# Mutating a minibinder against an RloB domain

A valine sits in a loop of the target, its small hydrophobic side chain flanked in sequence by a lysine and an aspartate. It belongs to a site rich in charged residues on an RloB domain-containing protein from Pseudonocardiaceae.

Target sequence: MGRYPSCSRTDSPKQSGALMARRENSQSRREGRDQKIRPGHVLIVCGAEATEIDYLSGFKEKHRARIKLKGKVDSPENLVMYAKRIFSPDEFDAVWCVVDVDHFDIGAAERAAQRAGVELAVSNPCFEVWLLLHFTEHRAYVTDGKAACALVARHVPGYDKTKLDYAQFHAGVEKAVQRAKALEPGNPSTGVWRLVEAVLRR

Starting minibinder, 86 residues: QEPKASPEQRAKAEAITRELLEKYPDAGVRDIRSAFLKRLKALGYSEADRKLMLKVNQGYMGKYDAEKGKEKYGDDVEFEVDPDYQ

Predicted structure:
Amino acid sequence: MGRYPSCSRTDSPKQSGALMARRENSQSRREGRDQKIRPGHVLIVCGAEATEIDYLSGFKEKHRARIKLKGKVDSPENLVMYAKRIFSPDEFDAVWCVVDVDHFDIGAAERAAQRAGVELAVSNPCFEVWLLLHFTEHRAYVTDGKAACALVARHVPGYDKTKLDYAQFHAGVEKAVQRAKALEPGNPSTGVWRLVEAVLRR
Amino acid sequence: QEPKASPEQRAKAEAITRELLEKYPDAGVRDIRSAFLKRLKALGYSEADRKLMLKVNQGYMGKYDAEKGKEKYGDDVEFEVDPDYQ
């Protein structure tokens, strides 16, 4: 006697997602205070490199993310202090600095970020490590930015760090997050996956 | 209150930065910074002096990039120029 408990009808896939999002926005009706109707922006400060800016601008557009992007040529620690100075909780939900280890004492920047409540996405040695992970795992030491660019160029025909096309990376974002999480601290590593998750979780 | 590069160090840092941009017109900030620091080390500057002179290089590059960034990105990205480098 065959019986079919064929149902996996406990698939209540719809009961939480969209409705909860709507209700959270509706909570702006709380009286007696200045309330946001929708999430604020995430402030991202980076070192004014075309590579990071082109990537983050394309990421923002493709995901329709609420990002405010600012560039400044400075050391990692000074970028943190700048980000703290311009942060406004009325406008921004979070603030991030995207920095490279390069030739800097990144430890000072990390301590300053912790004191200031600024999130820090560190790439060692540089942002191209994050880019590379869109296409492949990579655990071997990376000497410098030139070496990192050469590795990326193996996967991106005609790679031009002065004019990055985010569309060439978009499909690899989820894998880049997984691969970045698997890297040990040091060289190579990247914390940009933390920024990506923070932005996409919203 | 912060230590600053001397007028001579500032002039030297600006001259090196200008030379590097002329030699490498397509180089980004990171590449120029790396070459700048390598040049200062080869010239025998102390680590402390190299840090002071790097601030001059960064101010120069910040002004340079803000001008180019405004043309490329318009109002979509804001660029901050160091107020001490005008």

Every complex described here was modeled, and every outcome was predicted from those models rather than measured. Each step altered the incumbent, the best design up to that point, and was compared with it.

## Step 1: Positions 79 and 80

The binder was changed from F to Y at position 79 and E to L at position 80. In its terminal loop, F79 had rested against target A48 and G71, while E80 had made a backbone hydrogen bond with target G71 and touched target K72 and Y82.

Predicted affinity was essentially unchanged, and the starting design remained the incumbent. Y79 contacted target A48 and I53, and L80 kept the glutamate's contacts. Preserving a ring and the backbone bond may have been enough.

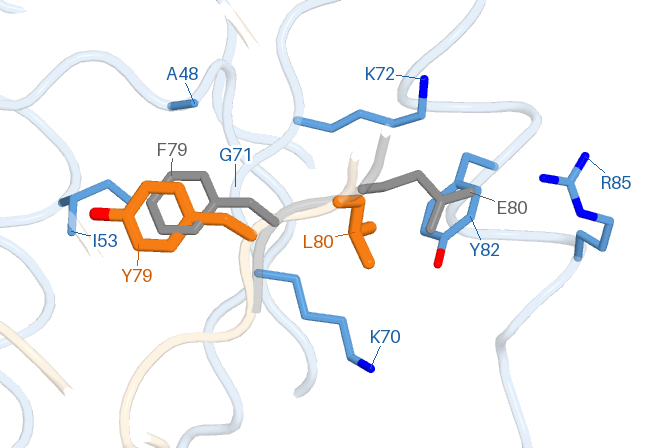
F to Y at position 79 and E to L at position 80 near target A48, I53, G71, K72 and Y82, with old side chains gray, new ones orange and target residues blue. These views use one predicted model apiece and draw its polar contacts as dashes; some don't hold up in repeat predictions, and the text doesn't count them.

## Step 2: Position 58

The mutation was Q to F at position 58, in the binder's third helix, where glutamine had touched target V73.

This was predicted to strengthen binding and was carried forward. F58 lay against target V73, D74 and F104, and binder M61 also reached V73. The ring probably covered this partly hydrophobic patch better than a polar amide could.

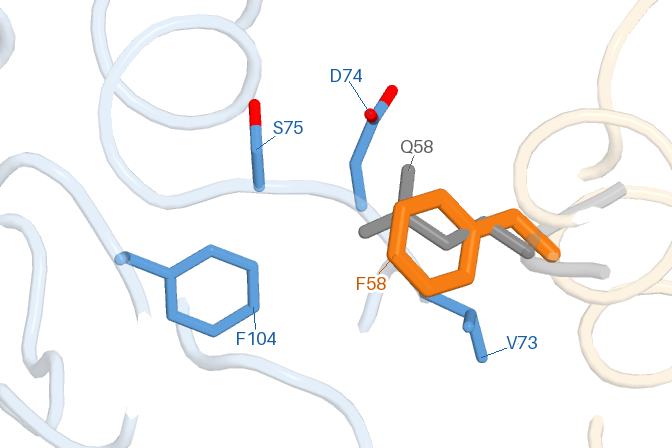
Q to F at position 58, with target V73, D74, S75 and F104.

## Step 3: Positions 29 and 73

This step combined V to K at position 29 with Y to S at position 73. Binder V29, in the second helix, had touched target V73 and hydrogen-bonded through its backbone to E49. Binder Y73, in the third, had contacted target I53 and hydrogen-bonded to D54.

A large predicted loss followed, and neither mutation was kept. The binder could not be placed reliably, so contacts could not reveal which change was responsible.

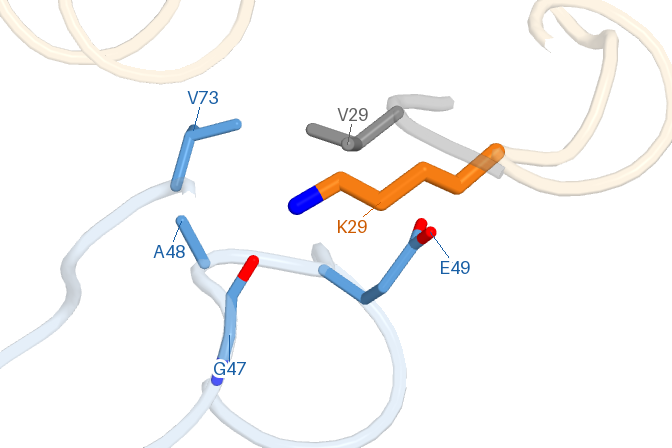
V to K at position 29, superimposed on the earlier pose, with target G47, A48, E49 and V73.

## Step 4: Positions 29 and 72

The mutations were V to R at position 29 and K to W at position 72. The valine had adjoined target E49 and V73. Binder K72, in the third helix, had formed a salt bridge with target D54 and a hydrogen bond to the T162 backbone.

The variant was a far poorer predicted binder and was discarded. Its position on the target was uncertain, and either bulky replacement could have been the cause.

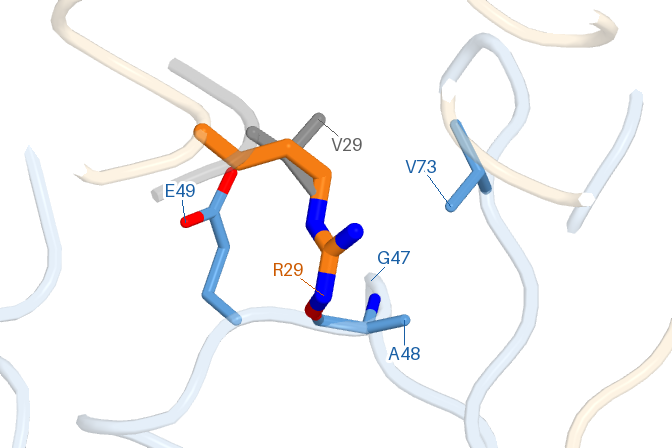
V to R at position 29, with target G47, A48, E49 and V73.

## Step 5: Position 72

Here K to Y at position 72 was made alone, replacing the lysine that linked the binder to target D54 and T162.

Predicted affinity decreased sharply, and the incumbent stood. Y72 only grazed target D54 and K163, although binder R30 gained a salt bridge with target E52. A neutral ring apparently could not replace an ammonium group serving both a carboxylate and the target backbone.

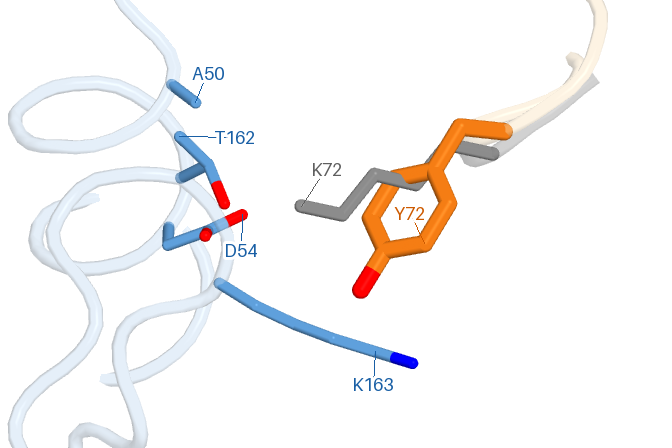
K to Y at position 72, with target A50, D54, T162 and K163.

## Step 6: Positions 29 and 78

This step paired V to N at position 29 with E to D at position 78. The valine had contacted target E49 and V73. Binder loop residue E78 had formed a salt bridge with target K70 and backbone hydrogen bonds with L69 and G71.

The pair was predicted to improve binding, and both entered the incumbent. N29 retained the bond to target E49 and added one to the G47 backbone. D78 kept its backbone bonds and paired with both target K68 and K70. Either new polar interaction could have helped, but their contributions were not separated.

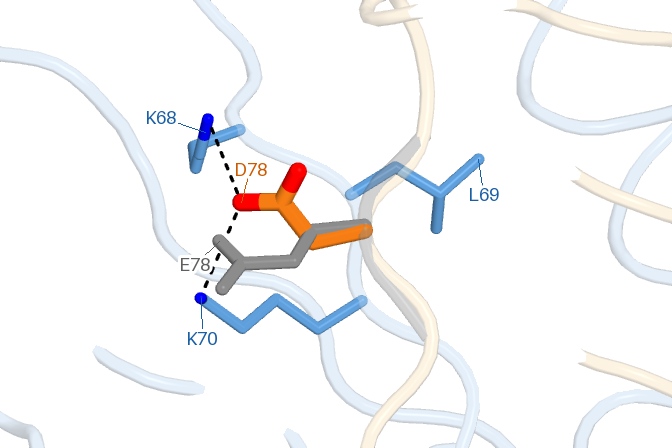
E to D at position 78, with target K68, L69 and K70.

## Step 7: Position 29

The mutation N to S at position 29 replaced the asparagine that had hydrogen-bonded to target G47 and E49.

It was predicted to weaken binding, so asparagine stayed. The binder shifted, and S29 hydrogen-bonded to target E49 and touched V73 without bonding to G47. Serine may have been too short to reach that backbone.

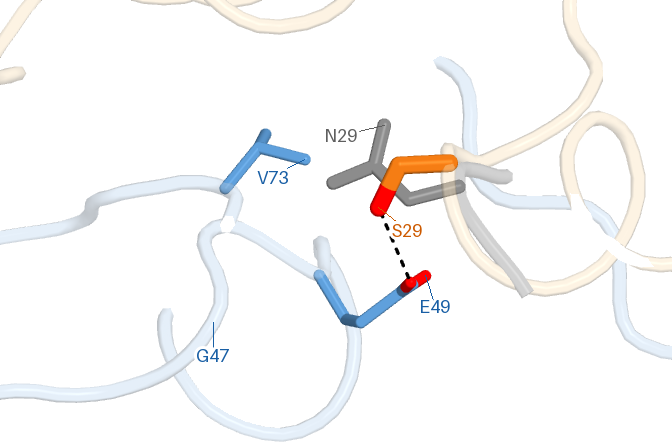
N to S at position 29, with the old binder overlaid on the new pose beside target G47, E49 and V73.

## Step 8: Positions 65 and 79

The binder received D to F at position 65 and F to Q at position 79. D65, in its third helix, had only brushed target A48 and V73, whereas F79 had rested on A48 and G71.

Together they were predicted to impair binding severely and were dropped. F65 scarcely reached target A48, and Q79 made only glancing contact with A48, I53 and G71. Losing the ring at position 79 was a plausible cause, though F65 could have contributed.

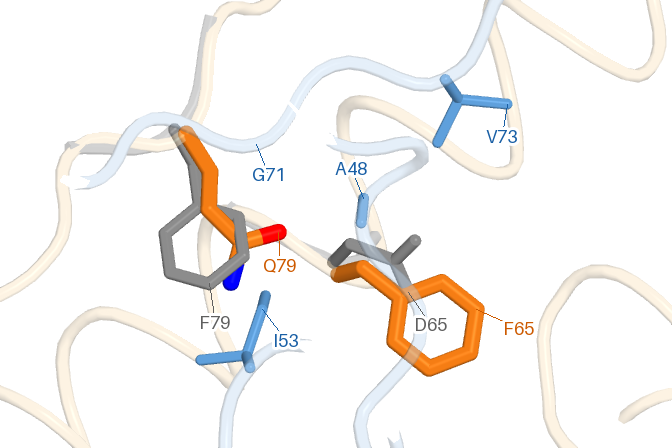
D to F at position 65 and F to Q at position 79, with target A48, I53, G71 and V73.

## Step 9: Positions 30 and 79

Next came R to H at position 30 and F to S at position 79. Binder R30, in the second helix, had formed salt bridges with target D100 and E128, close to the like-charged K161, and bonded through its backbone to E49. F79 had covered target A48 and G71.

Predicted affinity decreased greatly, leaving the incumbent in place. No dependable arrangement of the complex emerged. Removing the positive charge, the phenyl ring or both might have been responsible.

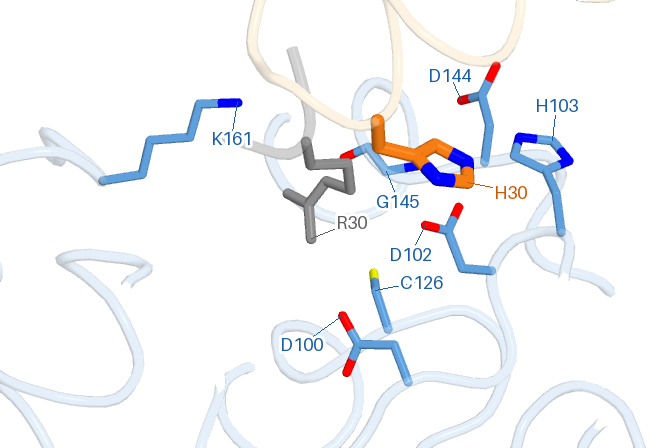
R to H at position 30, with target residues including D100, D102, H103 and K161.

## Step 10: Position 65

The mutation was D to V at position 65, where aspartate had made marginal contact with target A48 and V73.

The result was a predicted gain and a new incumbent. V65 remained just as peripheral, so its own contacts did not explain the outcome. Binder N29 gained a hydrogen bond to the target A48 backbone, suggesting a possible indirect effect on how the helices sat.

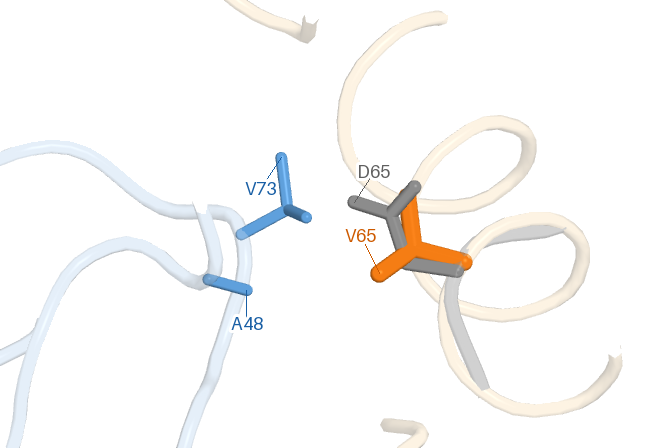
D to V at position 65, with target A48 and V73.

## Step 11: Position 31

In the binder's second helix, D to E at position 31 lengthened a side chain that had formed a salt bridge with target K161.

Predicted binding stayed about level, and aspartate was retained. E31 made the same salt bridge, suggesting that the flexible lysine accommodated either length. Elsewhere, binder D26 met target T162, and binder N29 lost a contact with target V73.

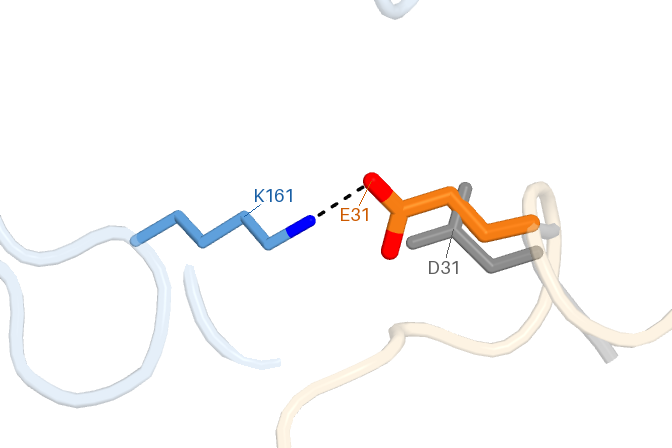
D to E at position 31, with target K161.

## Step 12: Positions 31 and 82

This step joined D to A at position 31 with D to N at position 82. Binder D31 had paired with target K161, while D82, in the terminal loop, had no persistent target contact.

There was no clear predicted gain or loss, and the incumbent held. A31 lost the salt bridge, and N82 merely brushed target K72. The bridge therefore seemed dispensable, perhaps because binder R30 also ceased to lie near the positive K161.

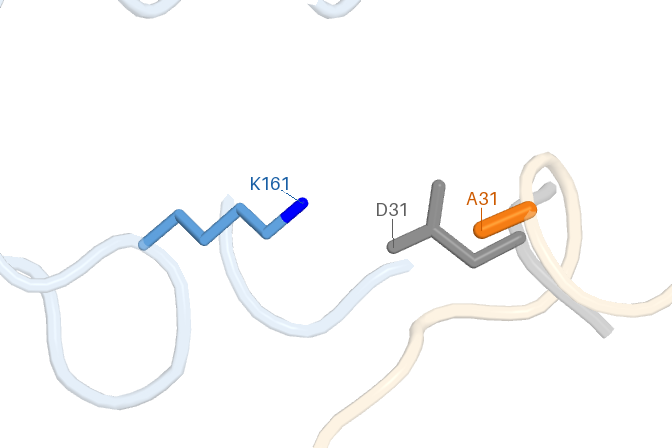
D to A at position 31, with target K161.

## Step 13: Position 80

The mutation E to Q at position 80 neutralized a residue that had bonded to target G71 through its backbone and lain against target K72 and Y82.

The variant was a comparable predicted binder and was not adopted. Q80 preserved those contacts and added a hydrogen bond to target Y82. As with leucine in step 1, side-chain identity appeared to matter little while the backbone pairing persisted.

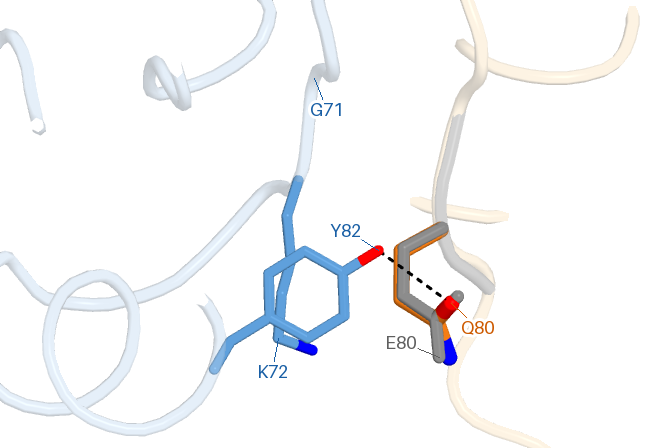
E to Q at position 80, with target G71, K72 and Y82.

## Step 14: Position 61

In the binder's third helix, M to R at position 61 replaced a methionine lying against target V73.

Predicted affinity decreased, and methionine was kept. R61 still touched V73, while binder D82 came near the similarly charged target D74. That repulsion, or the cost of placing a charge beside valine, may have accounted for the loss.

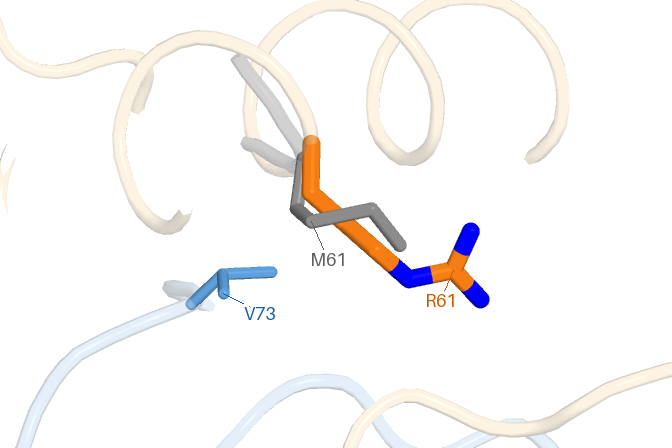
M to R at position 61, with target V73.

## Step 15: Positions 30 and 73

The mutations were R to L at position 30 and Y to I at position 73. The arginine had paired with target D100 and E128, and the tyrosine had engaged I53 and D54.

They were predicted to weaken binding greatly, and neither was retained. L30 kept the backbone bond to target E49 and touched D100 and D102, but could form no salt bridge. I73 hardly reached the target helix, and binder R33 lost its salt bridge with target D102. Lost polar interactions at either position probably contributed.

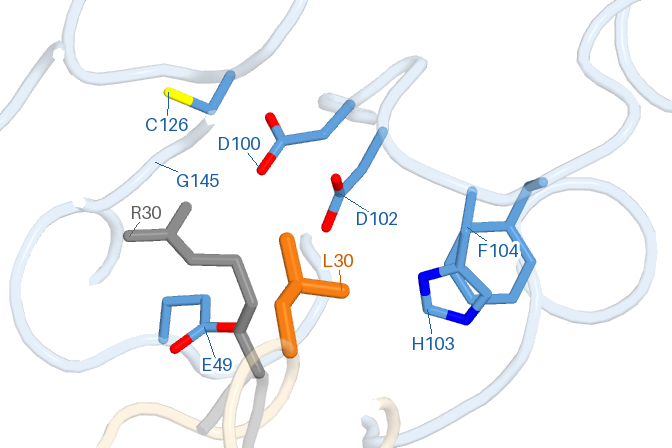
R to L at position 30, with target residues including E49, D100, D102 and F104.

## Step 16: Position 30

The single mutation R to Y at position 30 replaced the partner of target D100 and E128.

This gave a poorer predicted binder, so arginine remained. Y30 kept the backbone bond and leaned against target E49, H103 and F104. The arginine's salt bridges disappeared, as did binder R33's contacts with target D102 and H103. Aromatic packing apparently did not compensate for leaving this acidic patch unpaired.

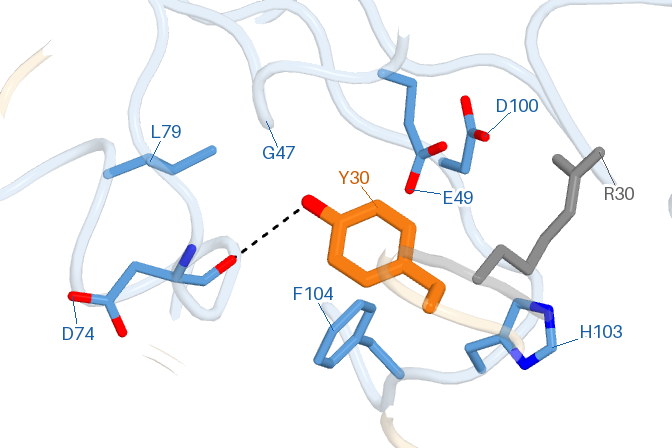
R to Y at position 30, with target residues including E49, D100, H103 and F104.

## Step 17: Position 79

The mutation was F to D at position 79, where the ring had lain over target A48 and G71.

The predicted loss was large, and the incumbent was unchanged. D79 made no lasting contact. Binder V77 also lost touch with target I53 and L69, and binder M61 with target V73. The ring had probably anchored the loop on a nonpolar surface poorly suited to a short, charged side chain.

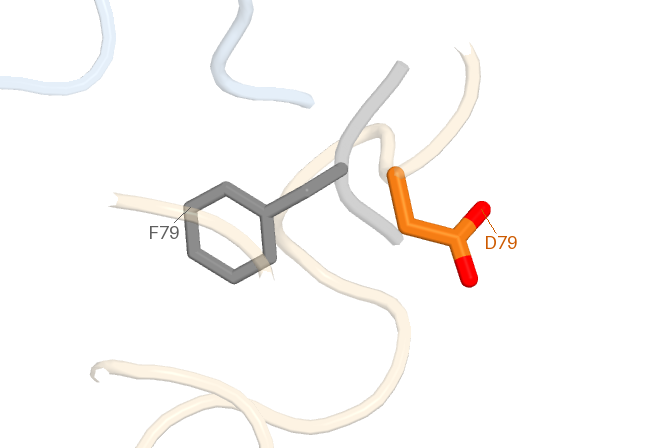
F to D at position 79, with the old binder overlaid on the new pose and no target residue near enough to draw.

## What the predictions favored

The best design carried Q to F at position 58, V to N at position 29, E to D at position 78 and D to V at position 65. It was a far better predicted binder than the starting design, and its interface was modeled with confidence.

Final sequence: QEPKASPEQRAKAEAITRELLEKYPDAGNRDIRSAFLKRLKALGYSEADRKLMLKVNFGYMGKYVAEKGKEKYGDDVDFEVDPDYQ

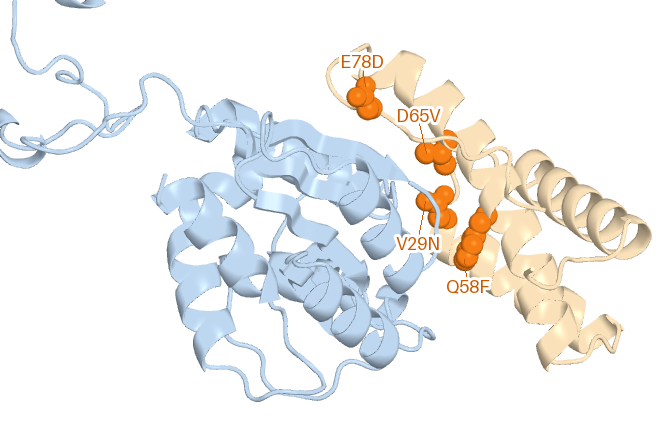
The final complex, with the target pale blue, the binder pale orange and side chains that differ from the start shown as orange spheres.

The predictions favored positive side chains opposite the target's acids: arginine at binder position 30 for D100 and E128, and lysine at position 72 for D54. They also favored asparagine at position 29, bonding to the target backbone at G47 and A48, together with aspartate at position 78, facing target K68 and K70.

The nonpolar surfaces favored phenylalanine at binder position 58 and methionine at 61 around target V73, and an aromatic ring at 79 over target A48 and G71. Valine was preferred to aspartate at binder position 65 for unclear reasons, while positions 31 and 80 tolerated the replacements tried. Binder Y73 engaged target I53 and D54 but was never mutated alone.

In the binder, the changes to avoid were tyrosine at position 30 or 72, serine at 29, arginine at 61 and loss of the ring at 79. Long basic residues at 29 were also suspect, although they appeared only alongside other mutations.